# Mutations in a minibinder against a bacterial four helix bundle protein

The target is a bacterial four helix bundle protein.

Target sequence: MNGGGPTSEKSYAFALKIIEVWKDLQYSKKEYVLSRQLLRFGTSIGANVEEASAGLSRADFAAKLGIASREARETRYWLRLLRDSRYLETTVAGSMLRDCEELIRLLSASVKSLQSSLNVNRRPRPRTRKSGHRQLNT

Starting binder sequence: MTKAEELEEEIEKAEEKFEKEMEKLEKELKKLIKSMGPELSEEDKKKRNKVLEKMTKLHREFEEEEDELNELIEFAREAEEEER

This is the structural model for those sequences.
Amino acid sequence: MNGGGPTSEKSYAFALKIIEVWKDLQYSKKEYVLSRQLLRFGTSIGANVEEASAGLSRADFAAKLGIASREARETRYWLRLLRDSRYLETTVAGSMLRDCEELIRLLSASVKSLQSSLNVNRRPRPRTRKSGHRQLNT
Amino acid sequence: MTKAEELEEEIEKAEEKFEKEMEKLEKELKKLIKSMGPELSEEDKKKRNKVLEKMTKLHREFEEEEDELNELIEFAREAEEEER
């Protein structure tokens, strides 16, 4: 998990890129409101992936990956907003969004796979449309 | 309805309200940015930033409400599972 799996490696690399974009927004663009949200959600993806690998049960593991998936979709929203408000150049935002979309795909696939193997369990909720629209358990 | 189901409905209503208000702000931002030239004046930046601050505040308020409700939902579900 620590630097071994693709999701762990990619989420860590993404967090480093988030920090660099955050620095540019803070120091070059003097943007403090959106950048705080970007940093918070963008670095939380990897933190939850790491915490999932330390979990003691499959249900806990699935719940933590569900949180990471929600954080990735939240990060995508803030990146779009920074692009559309002209705080981020289109090429920088595009690169970050591609990486973020890849993480969303990896995390969604992992959650689906775990949910299939846990179908007899009472699931911890990553809530879906009914309870979280845009994702629940934010 | 169970307690958890009641709380789930409450969070869905909060989400719907959040989505509607955020959509209004997103449309306001889009119109505002579209009306600006390729270079943003300081006045343009202030107008943009006021809308962004509203959006961030709305997002945080929803996030706090959602976190509180989710904690209550998890507690209610655990109690219901113990009854089973």
């Amino acid at each position: 998990m620590n630097g071994g799996g693709p999701t762990s490696e990619k989420s860590y690399a993404f967090a480093l890129k988030i920090i660099e974009v955050w620095k540019d927004l803070q120091y070059s663009k003097k943007e403090y409101v959106l950048s705080r949200q970007l940093l918070r959600f963008g670095t939380s993806i990897g933190a939850n992936v790491e915490e999932a690998s330390a979990g003691l049960s499959r249900a806990d593991f699935a719940a933590k990956l569900g949180i990471a998936s929600r954080e990735a979709r939240e990060t995508r929203y803030w990146l779009r907003l920074l692009r559309d408000s002209r705080y981020l150049e289109t090429t920088v935002a595009g690169s970050m969004l591609r990486d973020c979309e890849e993480l969303i795909r990896l995390l969604s696939a992992s959650v689906k796979s775990l949910q299939s193997s846990l179908n007899v369990n009472r699931r911890p909720r990553p809530r879906t449309r009914k309870s979280g629209h845009r994702q629940l358990n934010t | 309805m169970t307690k958890a189901e009641e709380l789930e409905e409450e969070i869905e209503k909060a989400e719907e309200k959040f989505e509607k208000e955020m959509e209004k702000l997103e449309k306001e931002l889009k119109k505002l940015i579209k009306s600006m030239g390729p270079e943003l004046s300081e006045e343009d930046k202030k107008k943009r930033n006021k809308v962004l601050e509203k959006m961030t505040k709305l997002h945080r308020e929803f996030e706090e409400e959602e976190d509180e409700l989710n904690e209550l939902i998890e507690f209610a579900r655990e109690a219901e599972e113990e009854e089973r």

All structures and changes in binding described here are computational predictions, not experimental observations.

## Round 1: p.Pro38Ile

The mutation p.Pro38Ile is predicted to be neutral, and the starting design remains the running best. Pro38 sits in a binder loop and only grazes target Arg86. Isoleucine does the same despite a shift in pose, so its branched side chain appears to add little.

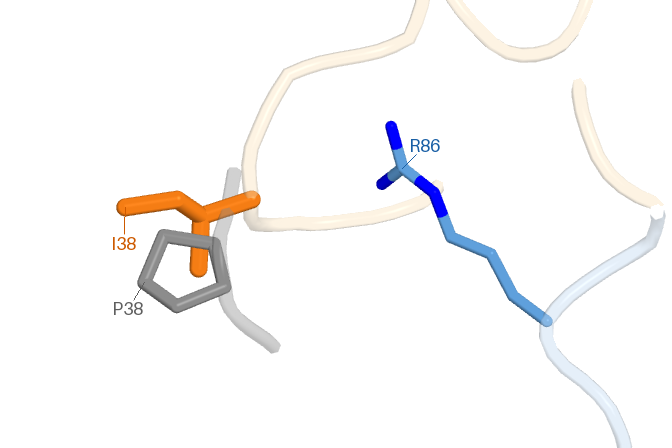
Close-up of p.Pro38Ile with target Arg86, showing the old side chain in gray, the new one in orange and the target in blue. Here and below, any dashes link polar atoms that lie close in one sampled model; the description keeps to bonds found in a majority of the models.

## Round 2: p.Glu15Phe and p.Glu19Trp

With p.Glu15Phe and p.Glu19Trp, computed binding goes down, and both are discarded. In binder helix 1, Glu15 has no stable target contact and Glu19 only brushes target His133. Replacing these acids with large aromatics leaves no reliable bound structure, which such sparse contacts do not explain.

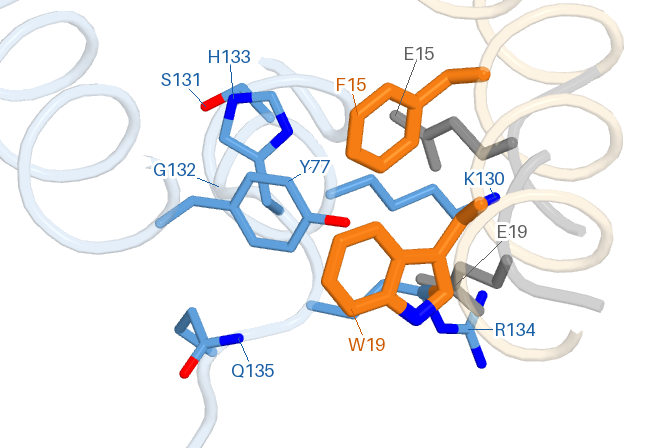
The mutations p.Glu15Phe and p.Glu19Trp, with target Tyr77 and Lys130 through Gln135.

## Round 3: p.Ile11Gln, p.Asn70Trp and p.Arg77Tyr

Together, p.Ile11Gln, p.Asn70Trp and p.Arg77Tyr leave computed binding about the same and are not kept. Binder positions 11 (helix 1) and 70 (helix 2) make no lasting contact before or after. The new tyrosine in helix 2 rests against target Arg123, but the pose moves and binder His59 stops packing against target Phe41 and Glu74. Gain and loss may offset each other.

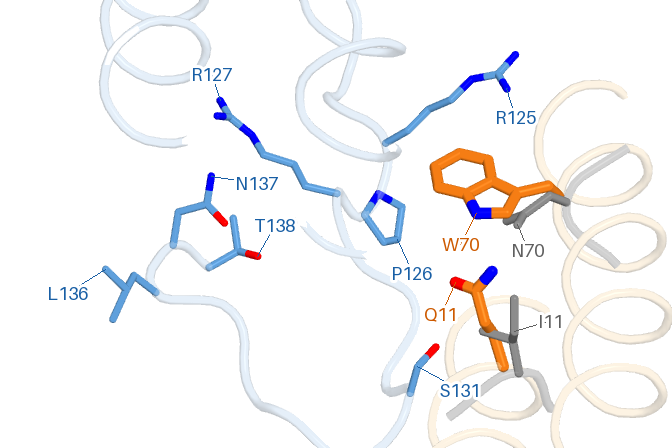
The mutations p.Asn70Trp and p.Ile11Gln, with target residues including Arg125, Pro126 and Leu136.

## Round 4: p.Phe18Leu, p.Leu52Phe and p.His59Ala

The combination of p.Phe18Leu, p.Leu52Phe and p.His59Ala is predicted to be strongly deleterious and is dropped. Binder Phe18 has no regular partner, but in helix 2, Leu52 nestles among target Leu34, Leu81, Ser85 and Tyr87, while His59 lies against target Phe41 and Trp78 and hydrogen-bonds to Glu74. The variant cannot be placed with confidence. Crowding at position 52 and loss of the histidine ring are both plausible causes.

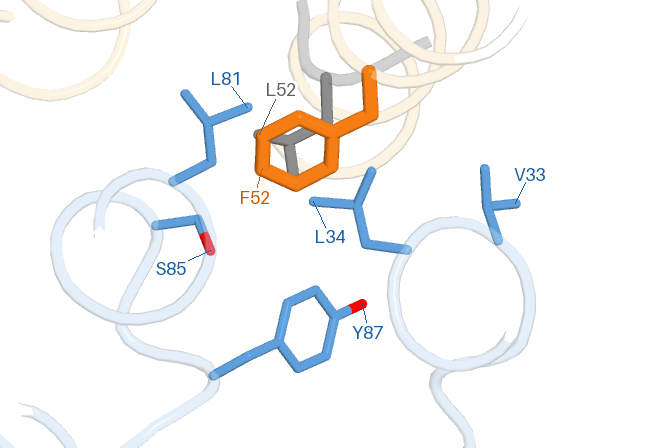
The mutation p.Leu52Phe, with target Val33, Leu34, Leu81, Ser85 and Tyr87.

## Round 5: p.Glu66Leu

The p.Glu66Leu variant is predicted to bind worse, so the starting design stays. Glu66, in binder helix 2, has no consistent contact with the target, yet with leucine there the binding mode becomes uncertain. The contacts offer no explanation.

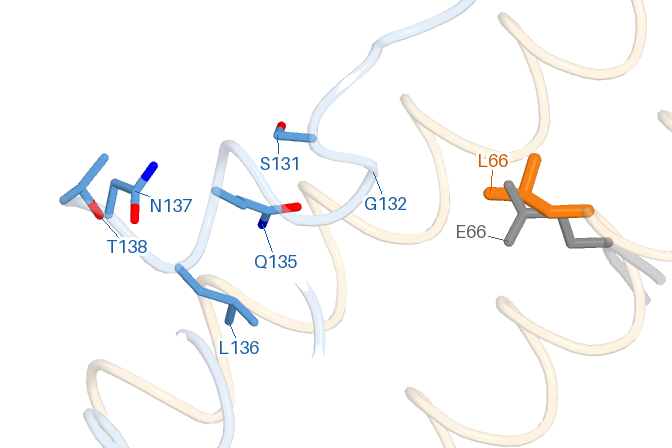
The mutation p.Glu66Leu, with target Ser131, Gly132 and Gln135 through Thr138.

## Round 6: p.Met22Gln

The mutation p.Met22Gln is predicted to stabilize the complex and enters the running best. Met22 in binder helix 1 packs against target Tyr77, and glutamine keeps that packing while adding a hydrogen bond. An amide of similar length probably suits tyrosine, which offers both a ring and polar groups. As the pose adjusts, binder His59 trades its packing against target Phe41 and Glu74 for Tyr77.

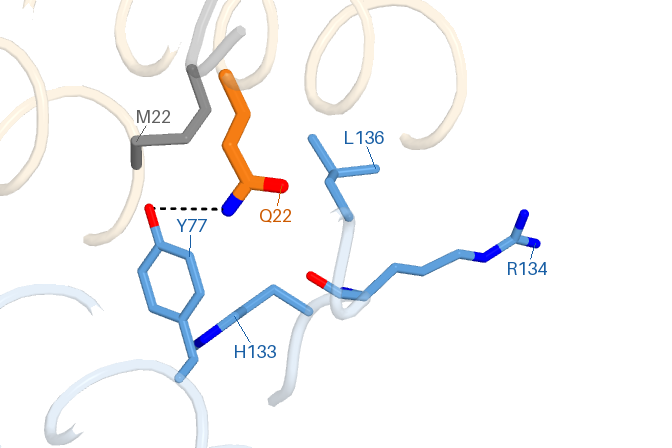
The mutation p.Met22Gln, with target Tyr77, His133, Arg134 and Leu136.

## Round 7: p.His59Thr

Computed binding goes down sharply with p.His59Thr, which is rejected. In the running best, binder His59 hydrogen-bonds to target Tyr77 and lies against both Tyr77 and Trp78. Threonine yields no dependable pose, probably because its short side chain cannot replace a ring against these aromatics.

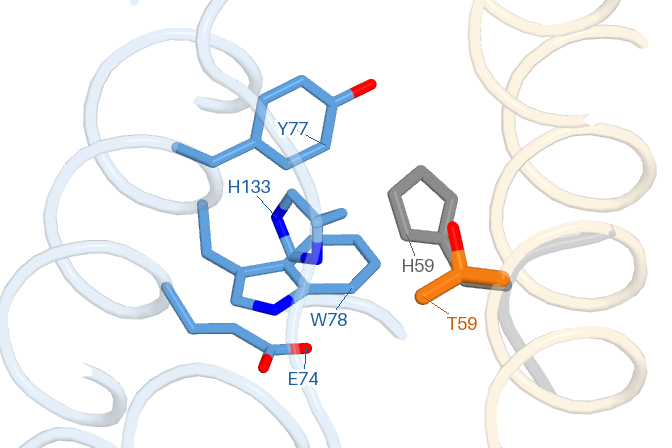
The p.His59Thr variant laid onto the earlier design's pose, with target Glu74, Tyr77, Trp78 and His133.

## Round 8: p.Glu26Trp and p.Asn49Tyr

The pair p.Glu26Trp and p.Asn49Tyr is predicted to destabilize the complex and is not retained. In binder helix 1, position 26 exchanges contact with target Leu136 for Tyr77, Leu81 and Asp84. In helix 2, position 49 gives up a hydrogen bond to target Tyr87 and meets target Val33 instead.

Binder Leu29 now reaches target Ser85, but binder Ile33 and Met36 lose their backbone hydrogen bonds to target Arg86, and binder Thr56 leaves target Trp78. The added aromatic packing apparently does not repay these losses.

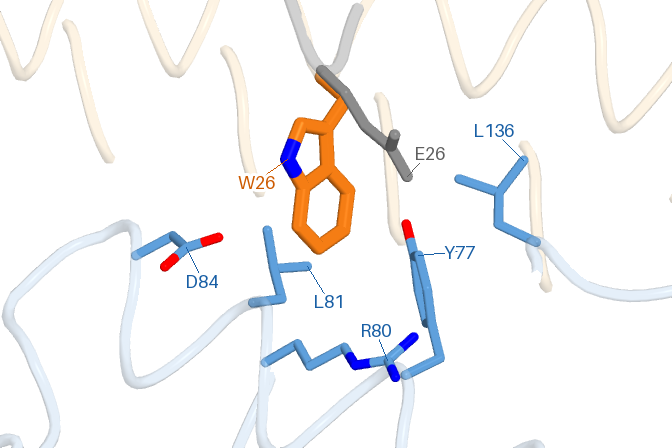
The mutation p.Glu26Trp, with target Tyr77, Arg80, Leu81, Asp84 and Leu136.

## Round 9: p.Phe18Asn

The predicted effect of p.Phe18Asn is neutral, leaving the running best unchanged. Neither residue at this helix 1 position engages the target steadily. In the altered pose, binder Leu29 gains contact with target Asp84 and Ser85, perhaps compensating as binder Thr56 parts from target Val33 and binder Glu63 loses its salt bridge to target Arg40.

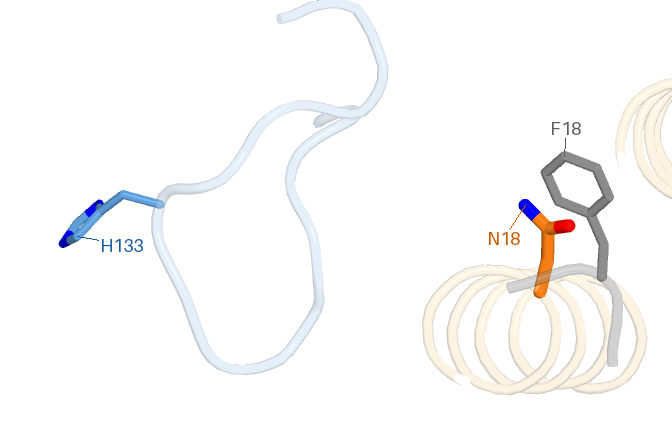
The mutation p.Phe18Asn, with target His133.

## Round 10: p.Pro38Trp

The mutation p.Pro38Trp is predicted to be deleterious and is set aside. The binder's loop proline makes only glancing contact with target Arg86, and the tryptophan variant has no well-defined placement. Since isoleucine is tolerated in round 1, the bulk of tryptophan is a likelier cause than the loss of proline.

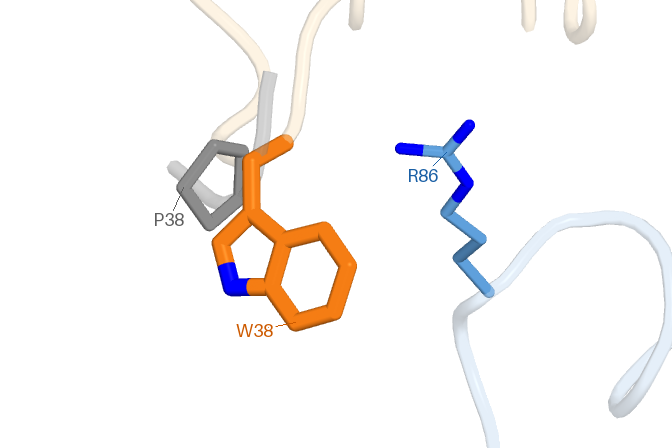
The mutation p.Pro38Trp, with target Arg86.

## Round 11: p.His59Thr and p.Glu66Asp

A variant carrying p.His59Thr and p.Glu66Asp is predicted to bind far worse and is discarded. Binder His59 engages target Tyr77 and Trp78, whereas Glu66 merely skims target Arg129 and Gly132. No trustworthy pose results. The histidine mutation does comparable damage alone, so it may account for the whole decline.

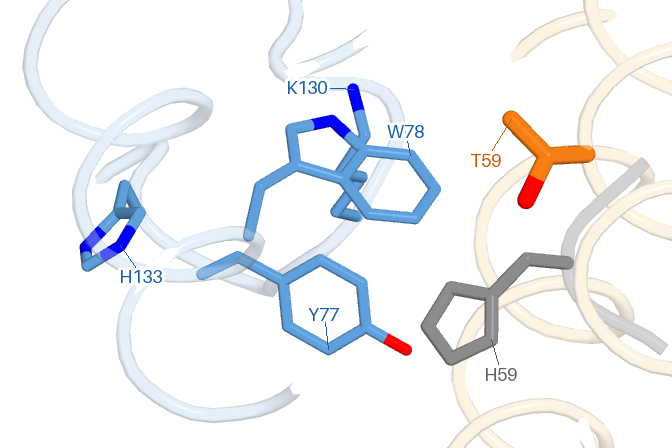
The mutation p.His59Thr, with target Tyr77, Trp78, Lys130 and His133.

## Round 12: p.Glu19Gln and p.Arg48Phe

Combining p.Glu19Gln with p.Arg48Phe is predicted to destabilize the complex greatly, and neither is kept. Binder Glu19 forms a salt bridge with target Arg134 in the running best. Arg48, in binder helix 2, lies along target Ser85 and Tyr87, hydrogen-bonding to the serine backbone and to the tyrosine. Glutamine lacks the charge and phenylalanine the hydrogen-bond donors, so either could explain why the variant's pose is uncertain.

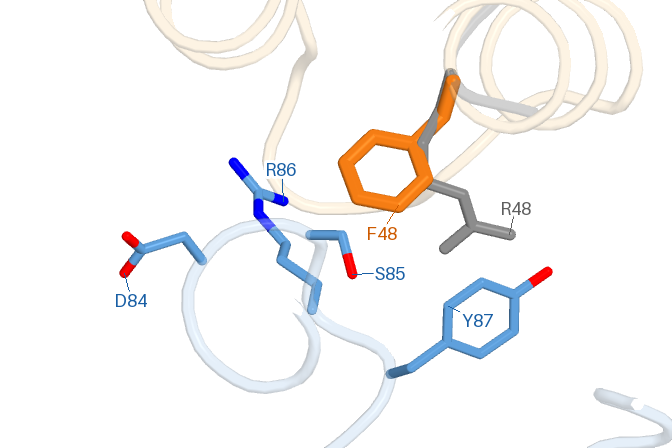
The mutation p.Arg48Phe, with the variant laid onto the earlier design's pose and target Asp84 through Tyr87 drawn.

## Round 13: p.Ile33Val and p.Leu40Met

Computed binding goes up with p.Ile33Val and p.Leu40Met, and both join the running best. In binder helix 1, the smaller Val33 no longer meets target Ser85 but keeps its packing and backbone hydrogen bond with Arg86. In the binder loop, Met40 settles against that arginine, which leucine hardly reaches.

The pose also brings binder Leu29 against target Asp84 and Ser85, and binder Lys30 against Asp84. Flexible methionine may suit the arginine's aliphatic stem, although the two mutations' effects cannot be separated.

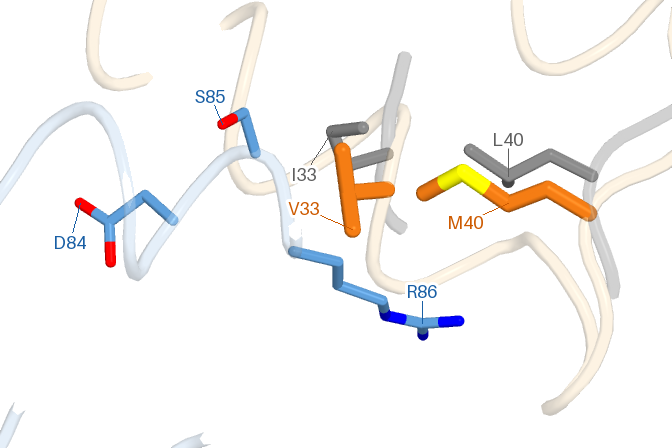
The mutations p.Ile33Val and p.Leu40Met, with target Asp84, Ser85 and Arg86.

## Round 14: p.Lys34Glu

The charge reversal p.Lys34Glu is predicted to be deleterious and is dropped. Lys34 in binder helix 1 has marginal contact with target Arg86, and glutamate has no steady partner. The cost may be indirect, since the binder shifts and its Lys30 comes away from target Asp84.

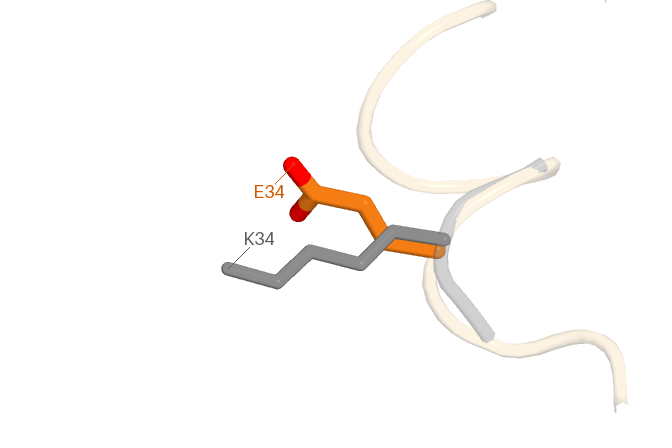
The mutation p.Lys34Glu, with the old binder laid onto the new pose and no target residue close enough to draw.

## Round 15: p.Met55Ala

The mutation p.Met55Ala is predicted to be strongly beneficial and gives a new running best. Met55 in binder helix 2 presses on target Leu81, whereas alanine only brushes target Tyr77, Trp78 and Leu81. In the new pose, binder Gln22 gains a backbone hydrogen bond with target Tyr77, and binder Glu26 reaches target Leu81.

Removing bulk may let helix 1 seat more favorably. The predicted gain comes even though binder Glu26 approaches the like-charged target Asp84 and binder His59 loses a hydrogen bond to target Glu74.

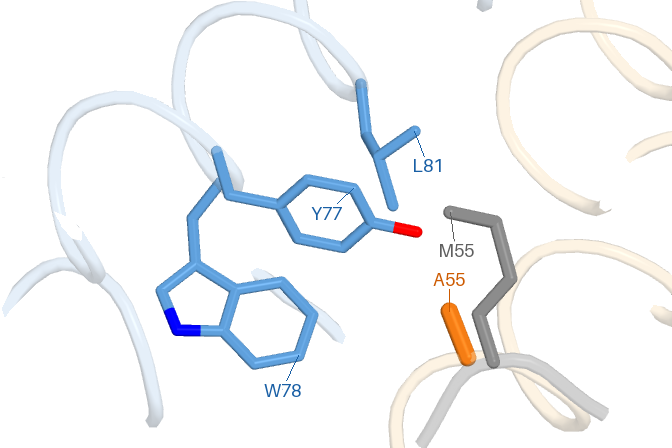
The mutation p.Met55Ala, with the old binder laid onto the new pose and target Tyr77, Trp78 and Leu81 drawn.

## Round 16: p.Arg48Met

With p.Arg48Met the design is predicted to bind worse, so arginine stays. Methionine still touches target Ser85 but loses arginine's hydrogen bond to its backbone and all contact with target Tyr87. Binder Met36 also loses its backbone hydrogen bond to target Arg86, although binder His59 regains its bond to target Glu74. Position 48 appears to need a polar tip as well as length.

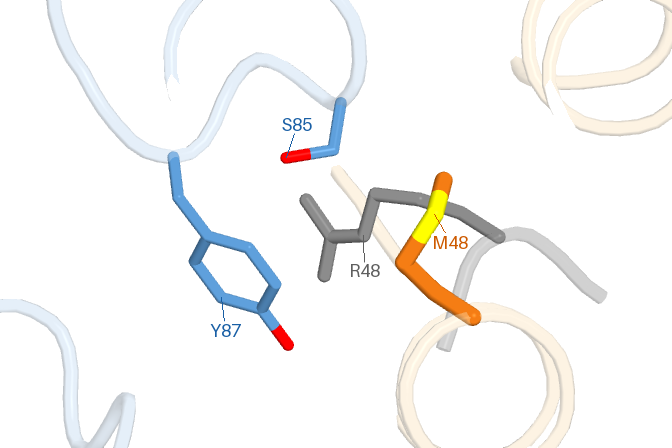
The mutation p.Arg48Met, with target Ser85 and Tyr87.

## Round 17: p.Leu52Asn and p.Arg84His

Computed binding goes down steeply with p.Leu52Asn and p.Arg84His, and both are rejected. Binder Asn52 keeps contact with target Leu34 and hydrogen-bonds to Ser85, but lacks leucine's packing against Leu81, Ser85 and Tyr87. The bond from binder His59 to target Glu74 returns without rescuing the design. Because the binder's terminal residue 84 has no stable contact in either form, placing a polar residue in a largely hydrophobic site is the likelier cause.

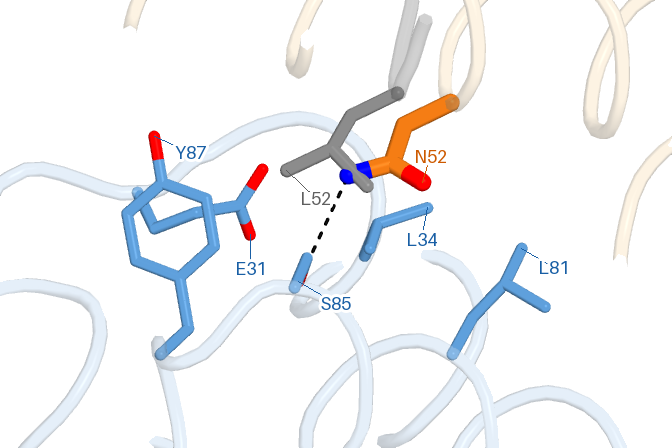
The mutation p.Leu52Asn, with target Glu31, Leu34, Leu81, Ser85 and Tyr87.

## Round 18: p.Leu25Ile, p.Asn49Asp and p.Thr56Val

The variant with p.Leu25Ile, p.Asn49Asp and p.Thr56Val is predicted to bind better and becomes the running best. Binder position 25, in helix 1, still only grazes target Tyr77, and position 49 keeps its hydrogen bond to target Tyr87. In helix 2, Val56 retains threonine's contacts with target Val33 and Trp78 and adds Gln37. Binder His59 recovers its bond to target Glu74, while binder Glu26 and Leu52 leave target Leu81.

A methyl in place of threonine's hydroxyl may suit the nonpolar neighbors, and aspartate may accept a stronger hydrogen bond, but no mutation is tested alone.

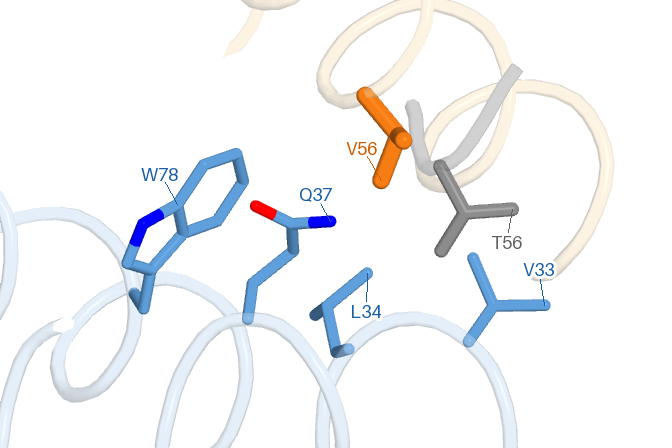
The mutation p.Thr56Val, with target Val33, Leu34, Gln37 and Trp78.

## Round 19: p.Glu15Val, p.Leu52Phe and p.Glu71Ile

Together, p.Glu15Val, p.Leu52Phe and p.Glu71Ile are predicted to destabilize the complex and are not adopted. Binder position 15 loses faint contacts with target Arg70 and Arg125, and position 71 in helix 2 has no steady partner either way. Phe52 keeps leucine's partners and adds target Glu31 and Val33.

As the pose moves, binder Glu53 and Ala55 meet target Val33 and Trp78, respectively. However, binder Asp49 loses its bond to target Tyr87 and nears the like-charged Glu31, while binder Glu26 and Val56 separate from target Arg80 and Val33, respectively. The larger ring may displace its neighbors, though the other mutations could contribute.

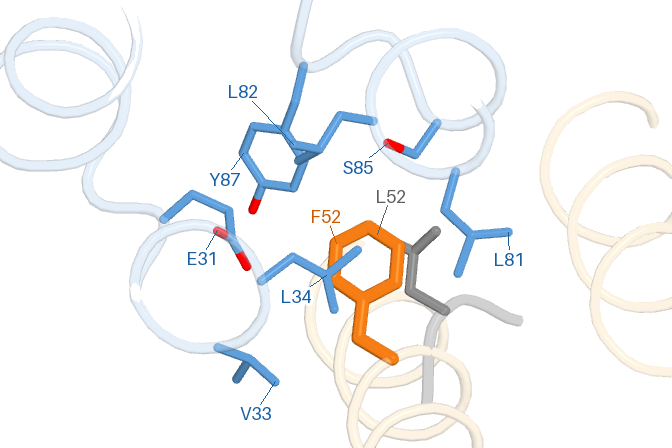
The mutation p.Leu52Phe, with target residues including Glu31, Val33, Leu34 and Tyr87.

## The overall best design

The round 18 design is the overall best and is predicted to bind far better than the start. It carries p.Met22Gln, p.Leu25Ile, p.Ile33Val, p.Leu40Met, p.Asn49Asp, p.Met55Ala and p.Thr56Val.

Final binder sequence: MTKAEELEEEIEKAEEKFEKEQEKIEKELKKLVKSMGPEMSEEDKKKRDKVLEKAVKLHREFEEEEDELNELIEFAREAEEEER

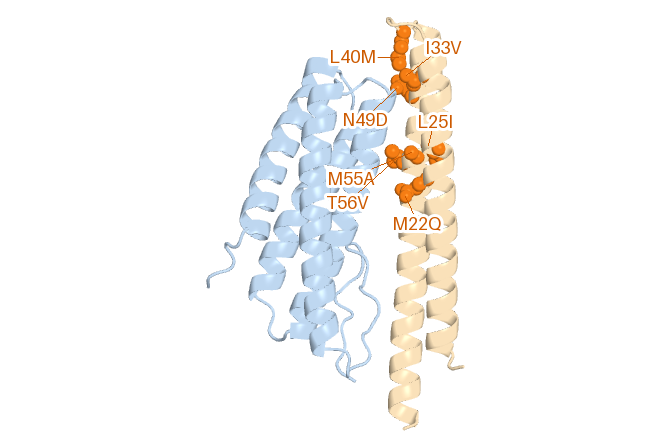
The whole final complex, with the target in pale blue, the binder in pale orange and side chains that differ from the start as orange spheres.

## What the predictions favor against this target

In binder helix 2, the predictions favor arginine at 48 to hydrogen-bond with target Ser85 and Tyr87, leucine at 52 against target Leu34 and Tyr87, and histidine at 59 against target Trp78. Single mutations support positions 48 and 59, whereas the evidence for 52 comes from combinations. A small residue at 55 gives the largest predicted gain. The best design also has a hydrogen-bond acceptor at 49, a compact nonpolar residue at 56 and Glu63 paired with target Arg40.

In helix 1 and the loop, the predictions favor glutamine at 22 against target Tyr77, and valine at 33 together with methionine at 40 around target Arg86. That arginine also hydrogen-bonds to the backbone of binder residues 33, 36 and 37.

The predictions disfavor shortening binder His59, removing the polar tip of Arg48, and introducing glutamate at 34, tryptophan at 38 or leucine at 66. Variants with asparagine or phenylalanine at 52 also fare poorly, and no variant that adds a large aromatic improves computed binding. Overall, they favor modest changes in size and polarity that preserve the hydrogen bonds to target Ser85, Arg86 and Tyr87.